User: What is the target?

Model: GTP cyclohydrolase 1 from Mycobacterium ulcerans, the enzyme that begins folate synthesis.

User: Here is the target sequence: MLWGYHEVPEDQLATDFPAPDDPGMIVMHGISFSSTCPHHLLPFTGTATIAYRPHPGQRIVGLSKLARLVDGYAARLQVQERIGQQAVDGIMRRLNPSGAMCIITARHDCMRLRGVRDPAAEATTEARKGIWSDHEMALIHRLHGGAR

And the starting 66-residue minibinder: GPTPVHRPLNPAEAAALARRILRYVRRRQSGDEYEDTYEVLDAQGRRRYLIIDSEGNAFVAEIIRN

In silico complex, binder last:
């Protein structure tokens, strides 16, 4: 549950692959995670979407490392917004890409169990660094929203 | 430019796609770590990429063009 305190999650980004021939932004959606709210020690679960835009010629991280980055930060006493911010900050520090983004949607047992009127209530948060076009933002949010 | 979009797969999903491999595409490698890419058909008959890494993690991918 709290194994994320036993590592530095951004260390996952130390291993990388050669730059792709046709670089562009790289997106991974559908990253499932579980975390623990520090206020009531209740779990919350959700999905994350990570995108980053390497510079031309820049090395890229393995796909599993993006998921592990999220898992590592989530495996702590956390708030949803902080998970996303830590993931983005880790990507920016270790890869220095032209931009990074993390969108998280999660259901909080605290909100549901404490009488939130909408039992399907979810919270969506976004963390980002760098300049992103409207087209890039629209695509990333569409992918996060569950299409495909 | 083209946008590679990825989603992690559970073992059952990965197995289903692995039975529908059309061809091997490439390996990307860094030391002992690698990612193998295959072209596959999904359940709807659409062409996708299946990526299996050196630890056995699986991902499905497609290229979205701007």
């Amino acid at each position: 549950m709290l194994w994320g305190y036993h590592e530095v999650p951004e260390d996952q980004l130390a291993t990388d692959f050669p730059a792709p021939d046709d670089p562009g932004m790289i997106v991974m959606h559908g990253i499932s995670f579980s975390s623990t709210c520090p206020h009531h020690l209740l779990p919350f679960t959700g999905t994350a979407t990570i995108a980053y835009r390497p510079h031309p010629g820049q090395r890229i991280v393995g796909l599993s490392k993006l998921a592990r980055l999220v898992d590592g930060y989530a495996a702590r006493l956390q708030v949803q917004e902080r998970i996303g911010q830590q993931a983005v900050d880790g990507i920016m520090r270790r890869l220095n890409p032209s931009g990074a983004m993390c969108i998280i949607t999660a259901r909080h047992d605290c909100m549901r169990l404490r009488g939130v009127r909408d039992p399907a209530a979810e919270a969506t948060t976004e963390a980002r660094k760098g300049i992103w076009s409207d087209h890039e933002m629209a695509l990333i949010h569409r992918l996060h929203g569950g299409a495909r | 430019g083209p946008t590679p979009v990825h989603r992690p797969l559970n073992p059952a999903e990965a197995a289903a796609l692995a039975r529908r491999i059309l061809r091997y595409v490439r390996r990307r490698q860094s030391g002992d770590e690698y990612e193998d890419t295959y072209e596959v058909l999904d359940a709807q008959g659409r062409r996708r990429y299946l990526i299996i890494d050196s630890e056995g993690n699986a991902f499905v991918a497609e290229i979205i063009r701007n």

Where does it sit?

Model: Along the target strand containing Val27 and Met28. Around that lie the target's loop carrying Asp16 and Phe17, a helix with Leu63, Lys65 and Arg68, and another with Leu139 and Leu143. None of these binders has been made or tested, so all structures and binding effects are predictions.

User: Call the best design so far the parent. Do Val5→Arg and Pro8→Lys together make it a better predicted binder?

Model: No, a far worse one. In the parent's first strand, Val5 rests against target Leu143 and Pro8 against target Met28. The variant has no reliable pose. Long, charged side chains probably suit these greasy surfaces poorly, though neither mutation can be blamed individually.

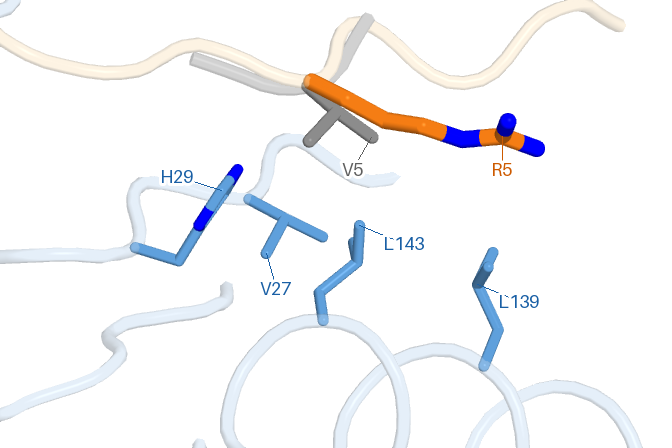
Val5→Arg near target Val27, His29, Leu139 and Leu143, with the old side chain gray, the new one orange and target residues blue. These views use one predicted model apiece and draw its polar contacts as dashes; the discussion ignores those that don't recur across predictions.

User: Is the His6→Phe variant predicted to bind worse than the parent?

Model: No, about equally. Both residues pair through their backbone with target Val27 and His29 and lie against target Met28 and Leu63. Phenylalanine gives up histidine's side-chain hydrogen bond to the Val27 backbone but reaches target Ile26, plausibly an even trade. The parent stays.

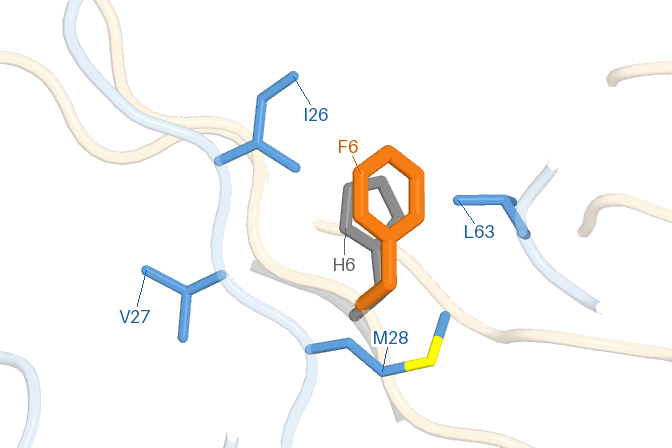
His6→Phe with target Ile26, Val27, Met28 and Leu63.

User: How do Tyr34→Met and Glu35→Lys change predicted affinity?

Model: They lower it sharply. In the third strand, Tyr34 only grazes target Phe17, while Glu35 lies against target Phe17 and Leu63 and hydrogen-bonds to the Leu63 backbone. The variant cannot be placed with confidence. Lysine's side chain cannot accept a hydrogen bond, which may matter, but methionine could share the blame.

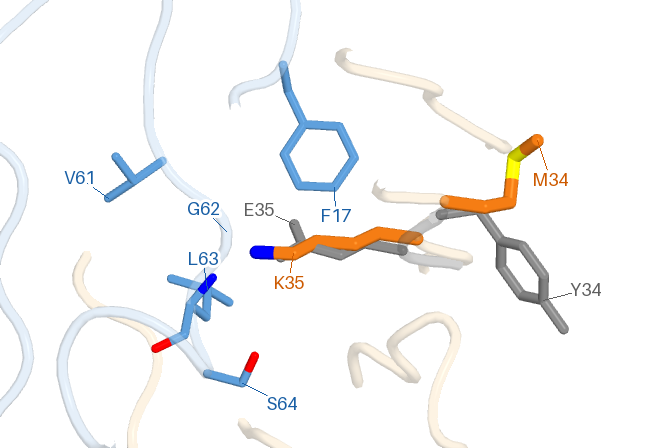
Glu35→Lys and Tyr34→Met, laid onto the parent's pose, near target Phe17, Gly62 and Leu63.

User: Briefly: Ser30→Asn and binding?

Model: No appreciable predicted effect. Ser30, in the second strand, hydrogen-bonds to the backbone of target Asp16 and touches target Phe17. Asparagine does the same and also bonds to the Asp16 side chain, but that is not enough to replace the parent.

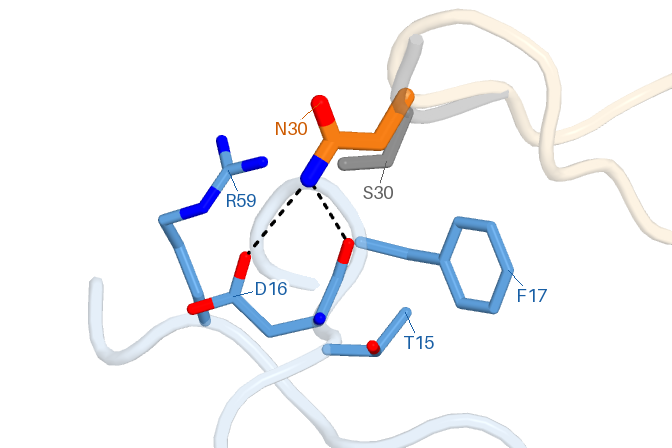
Ser30→Asn with target Thr15, Asp16, Phe17 and Arg59.

User: Do Ile51→Val and Glu62→Arg make a better binder in the predictions?

Model: No, it's much the same. Valine keeps isoleucine's contact with target Leu63 from the fourth strand, although binder Glu35 loses touch with that leucine. Glu62, in the fifth strand, has no lasting target contact, and arginine there comes near the like-charged target Arg148. The pair is tolerated but not kept.

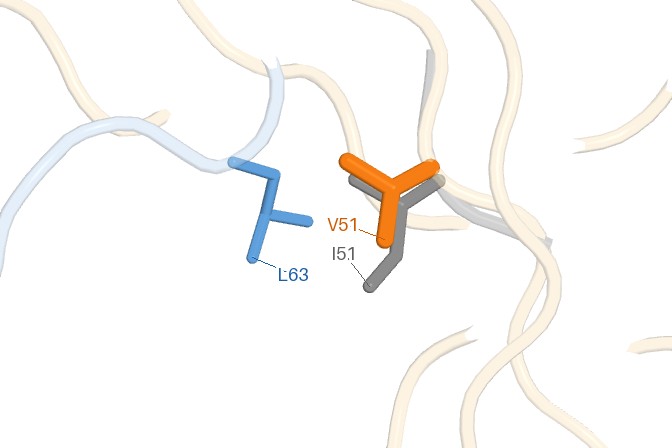
Ile51→Val beside target Leu63.

User: Is the variant with Ser30→Asp and Glu35→Leu expected to bind worse?

Model: Yes, much worse. Aspartate keeps the bond to the target Asp16 backbone and forms a salt bridge with target Arg59, but puts negative charge beside Asp16. Leucine still touches target Phe17 but loses glutamate's packing and hydrogen bond with target Leu63. Either change could be costly.

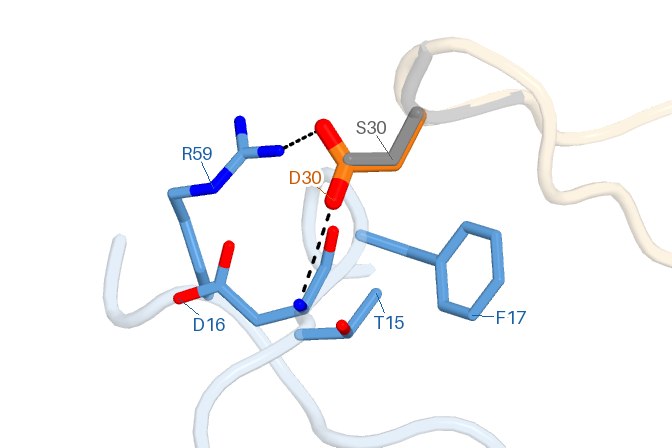
Ser30→Asp with target Thr15, Asp16, Phe17 and Arg59.

User: How does Arg28→Ile change affinity?

Model: It is predicted to raise it. From the second strand, Arg28 leans on target Phe17, while isoleucine meets both Phe17 and target Pro20. A compact hydrophobic side chain probably fits these nonpolar rings better than a flexible, charged one. Binder Pro2 and Pro4 also settle against target Pro23. This variant becomes the parent.

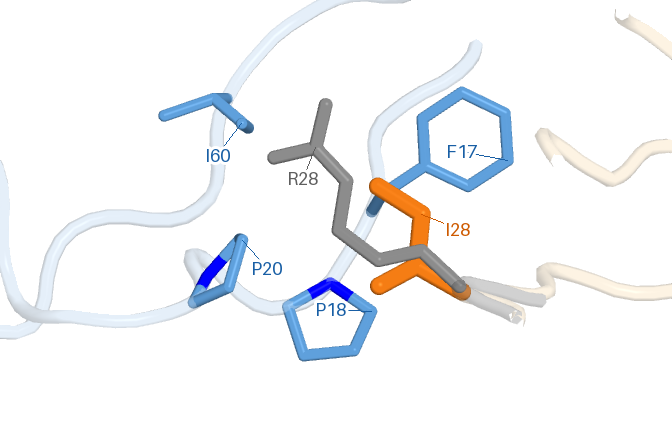
Arg28→Ile with target Phe17, Pro18, Pro20 and Ile60.

User: Briefly: His6→Phe plus Ser30→Asn, and binding?

Model: A predicted improvement. Phe6 again exchanges a side-chain hydrogen bond for contact with target Ile26, and Asn30 again adds a bond to target Asp16. Each was neutral alone in the starting design, so small gains may be adding up, or Ile28 may change their setting. Both are carried forward.

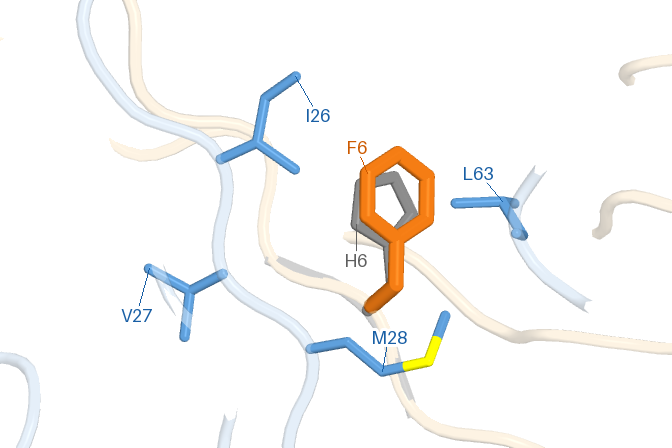
His6→Phe with target Ile26, Val27, Met28 and Leu63.

User: Does Asn30→Arg make this a better predicted binder?

Model: No, a worse one. Arginine replaces asparagine's hydrogen bonds to target Asp16 with a salt bridge and reaches the backbone of target Ala14, but it also approaches the positive target Arg59. With Asp16 and Arg59 both nearby, either charge meets some repulsion, which may be why neutral serine and asparagine fare better.

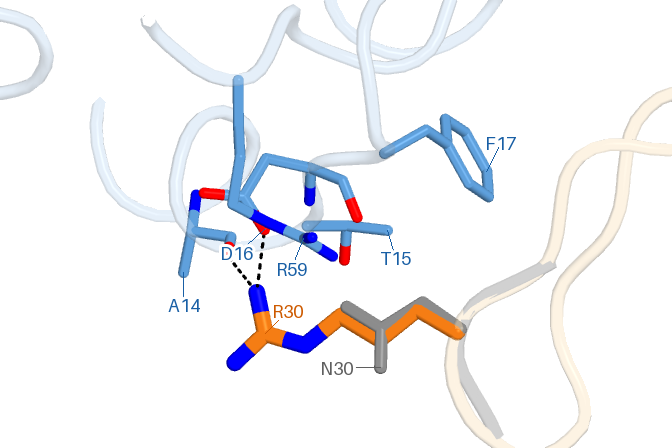
Asn30→Arg with target Ala14, Asp16, Phe17 and Arg59.

User: Is the Thr3→Ile variant worse in predicted binding?

Model: No, it is equivalent. Both side chains rest on target Met25 from the first strand, and binder Pro2 picks up a contact with target Asp21. Extra hydrophobicity seems to add little here, so Thr3 stays.

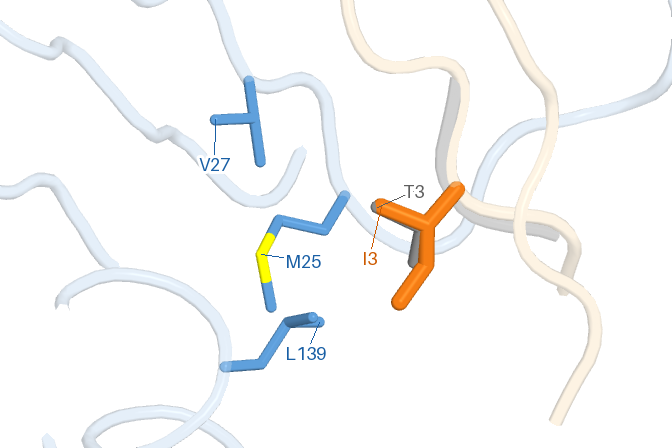
Thr3→Ile with target Met25, Val27 and Leu139.

User: How does Asn57→Met change predicted affinity?

Model: It leaves it about the same. Asn57, in the fifth strand, lies against target Ser64, which methionine only brushes. That contact appears to count for little, and the parent stands.

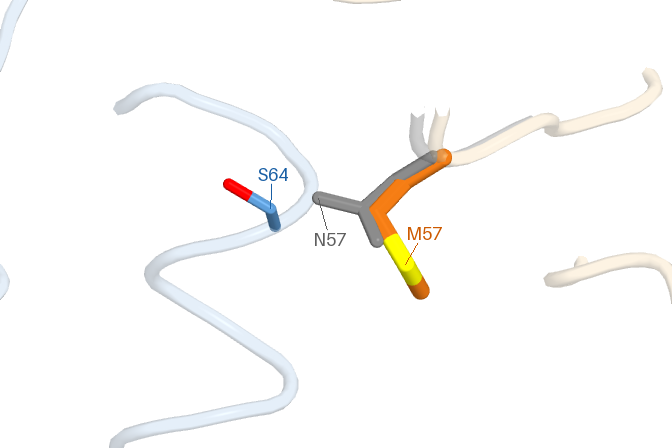
Asn57→Met beside target Ser64.

User: Briefly: Ile28→Tyr and binding?

Model: It is predicted to impair it. Tyrosine keeps the contact with target Phe17 and adds target Pro18, but its neighbors suffer. Binder Arg26 leaves target Pro20, Asn30 loses its bond to the target Asp16 side chain, and Glu33 leaves Phe17. The large ring may shift the fit against this loop, so compact isoleucine remains preferable to both tyrosine and arginine.

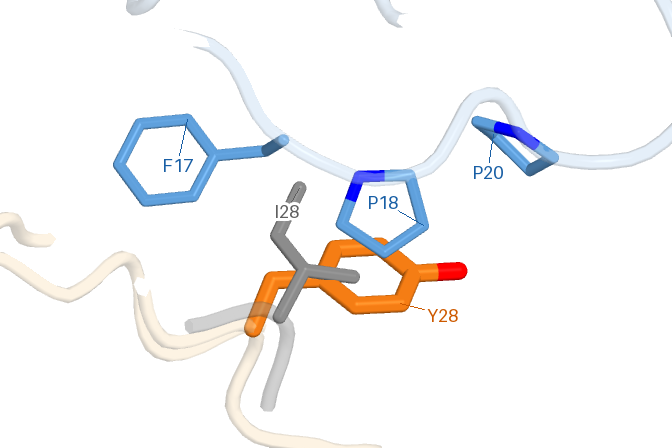
Ile28→Tyr with target Phe17, Pro18 and Pro20.

User: Does Glu62→Ile make a better binder in the predictions?

Model: Yes, it does. Neither residue has a stable contact with the target, so the contacts do not explain the gain. Isoleucine generally favors strands and might steady the binder's sheet, but that is a guess. Ile62 joins the parent.

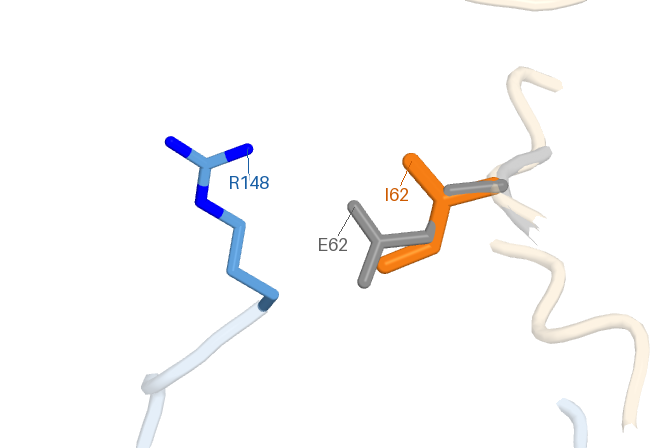
Glu62→Ile with target Arg148.

User: Is the variant with Arg26→Ile and Phe59→Met predicted to bind worse?

Model: Yes, far worse. Arg26, in the second strand, lies on target Pro20 and forms a salt bridge with target Asp21, and isoleucine does neither. Phe59, in the fifth strand, covers target Met28, Leu63 and Ser64, while methionine retains only Leu63. A new salt bridge from binder Glu55 to target Lys65 does not compensate. Both losses plausibly matter, but their shares are unknown.

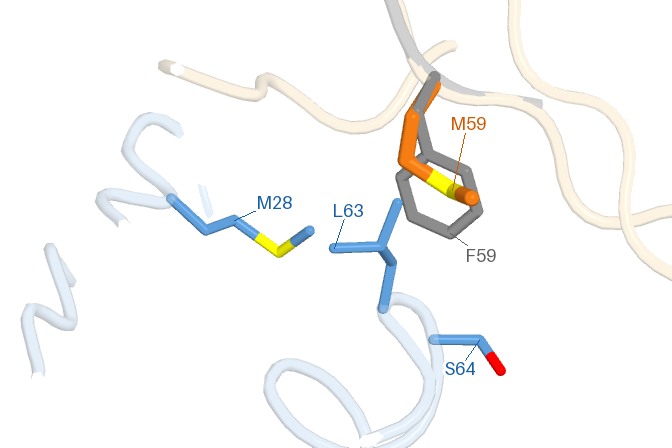
Phe59→Met with target Met28, Leu63 and Ser64.

User: How does Asn66→Ser change affinity?

Model: The prediction leaves it essentially unchanged. In this parent, the terminal Asn66 only skims target His135, and serine makes no lasting contact. There seems little to lose, and Asn66 stays.

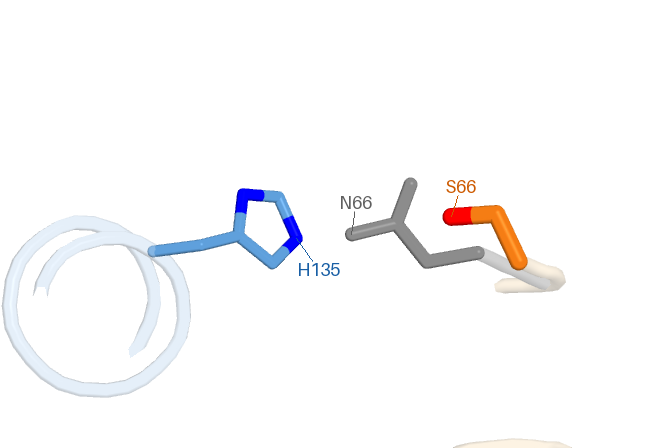
Asn66→Ser near target His135.

User: Briefly: Glu35→Leu on its own, and binding?

Model: It impairs predicted binding. Leucine keeps target Phe17 but loses the packing and hydrogen bond with target Leu63. Binder Arg26 also loses its salt bridge to target Asp21, and Asn30 its bond to the target Asp16 side chain. Glutamate probably anchors the sheet by accepting a hydrogen bond from the Leu63 backbone, which neither leucine nor lysine can do with its side chain.

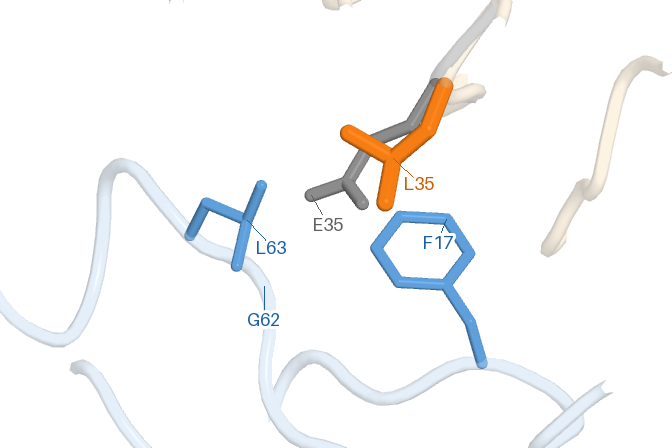
Glu35→Leu with target Phe17, Gly62 and Leu63.

User: Does Glu55→Tyr make it a better predicted binder?

Model: No, it's no different. This loop position swaps a salt bridge with target Arg68 for a hydrogen bond with target Lys65. Either arrangement seems acceptable, and the parent is unchanged.

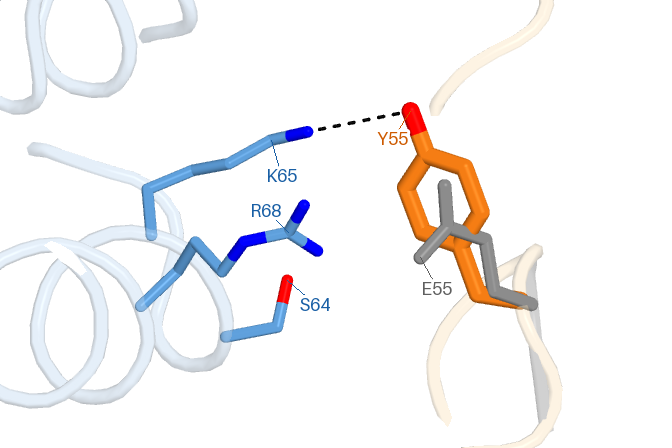
Glu55→Tyr with target Ser64, Lys65 and Arg68.

User: Is the variant with Arg46→Ser and Glu55→Asp expected to bind worse?

Model: No, about equally. Position 46, in the fourth strand, stays clear of the target with either residue. The shorter aspartate loses the salt bridge to target Arg68 and hardly reaches target Lys65. Together with the tyrosine result, this suggests the bridge is dispensable. Neither mutation is kept.

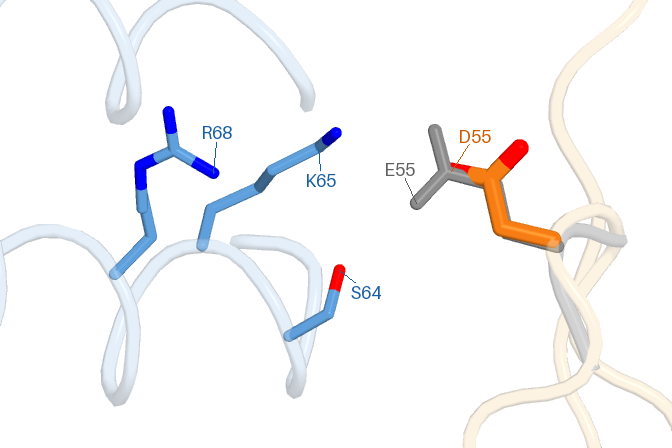
Glu55→Asp with target Ser64, Lys65 and Arg68.

User: How does Pro4→Trp change predicted affinity?

Model: Hardly at all. Pro4 touches target Pro23 and Ile26 and pairs with the target Val27 backbone. Tryptophan keeps Pro23 and Val27, reaches target Pro20, Asp21 and Ile60, and adds backbone pairing with target Met25. However, it gives up Ile26, and binder Val5 loses contact with Val27. The gains and losses may cancel, and Pro4 stays.

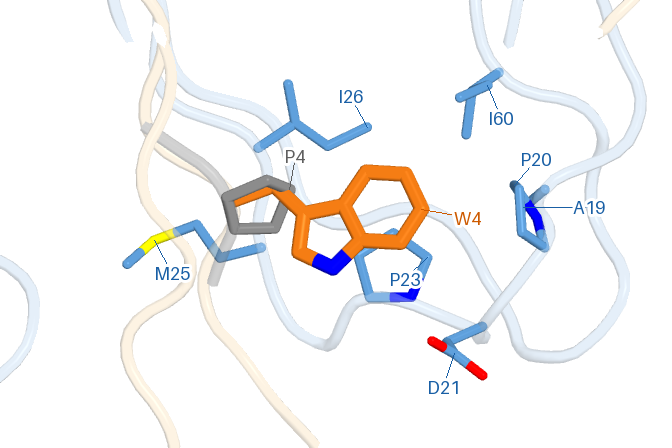
Pro4→Trp with target Pro20, Asp21, Pro23, Met25, Ile26 and Ile60.

User: Which design is best overall?

Model: The one carrying His6→Phe, Arg28→Ile, Ser30→Asn and Glu62→Ile. It is predicted to bind far better than the starting design, with a confidently modelled interface.

Its sequence is: GPTPVFRPLNPAEAAALARRILRYVRRIQNGDEYEDTYEVLDAQGRRRYLIIDSEGNAFVAIIIRN

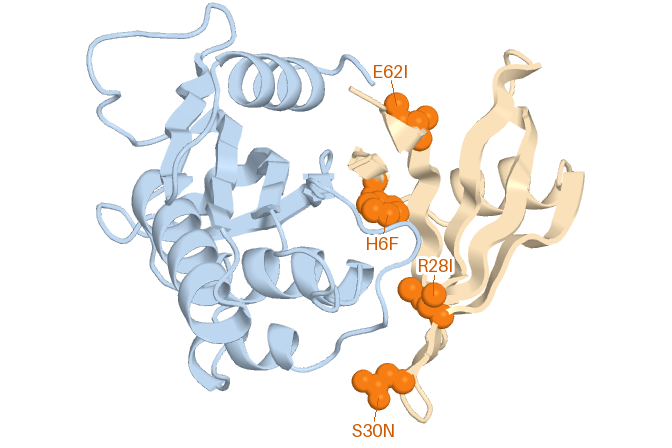
The final complex, with the target pale blue, the binder pale orange and side chains that differ from the start as orange spheres.

User: What does this target want from a binder?

Model: The predictions favor a strand that pairs with the backbone of target Val27 and His29, with nonpolar side chains alongside. Binder Phe6, Pro8 and Phe59 cover target Met28, Phe6, Ile51 and Phe59 surround target Leu63, and Val5 meets target Leu143.

At the target's Phe17 loop, they favor a compact hydrophobe at binder position 28 and a small, neutral hydrogen-bonding residue at 30. Glu35 is worth keeping for its bond to the target Leu63 backbone. So are Arg26, which pairs with target Asp21, and Phe59, although those were only changed together. Isoleucine is favored at 62 for reasons the contacts do not reveal.

Binder positions 3, 4, 46, 55, 57 and 66 tolerate the substitutions tried. The predictions argue against positive charges at 5 and 8 together, a bulky ring at 28, a charge at 30, and replacing Glu35 with a side chain that cannot accept its hydrogen bond.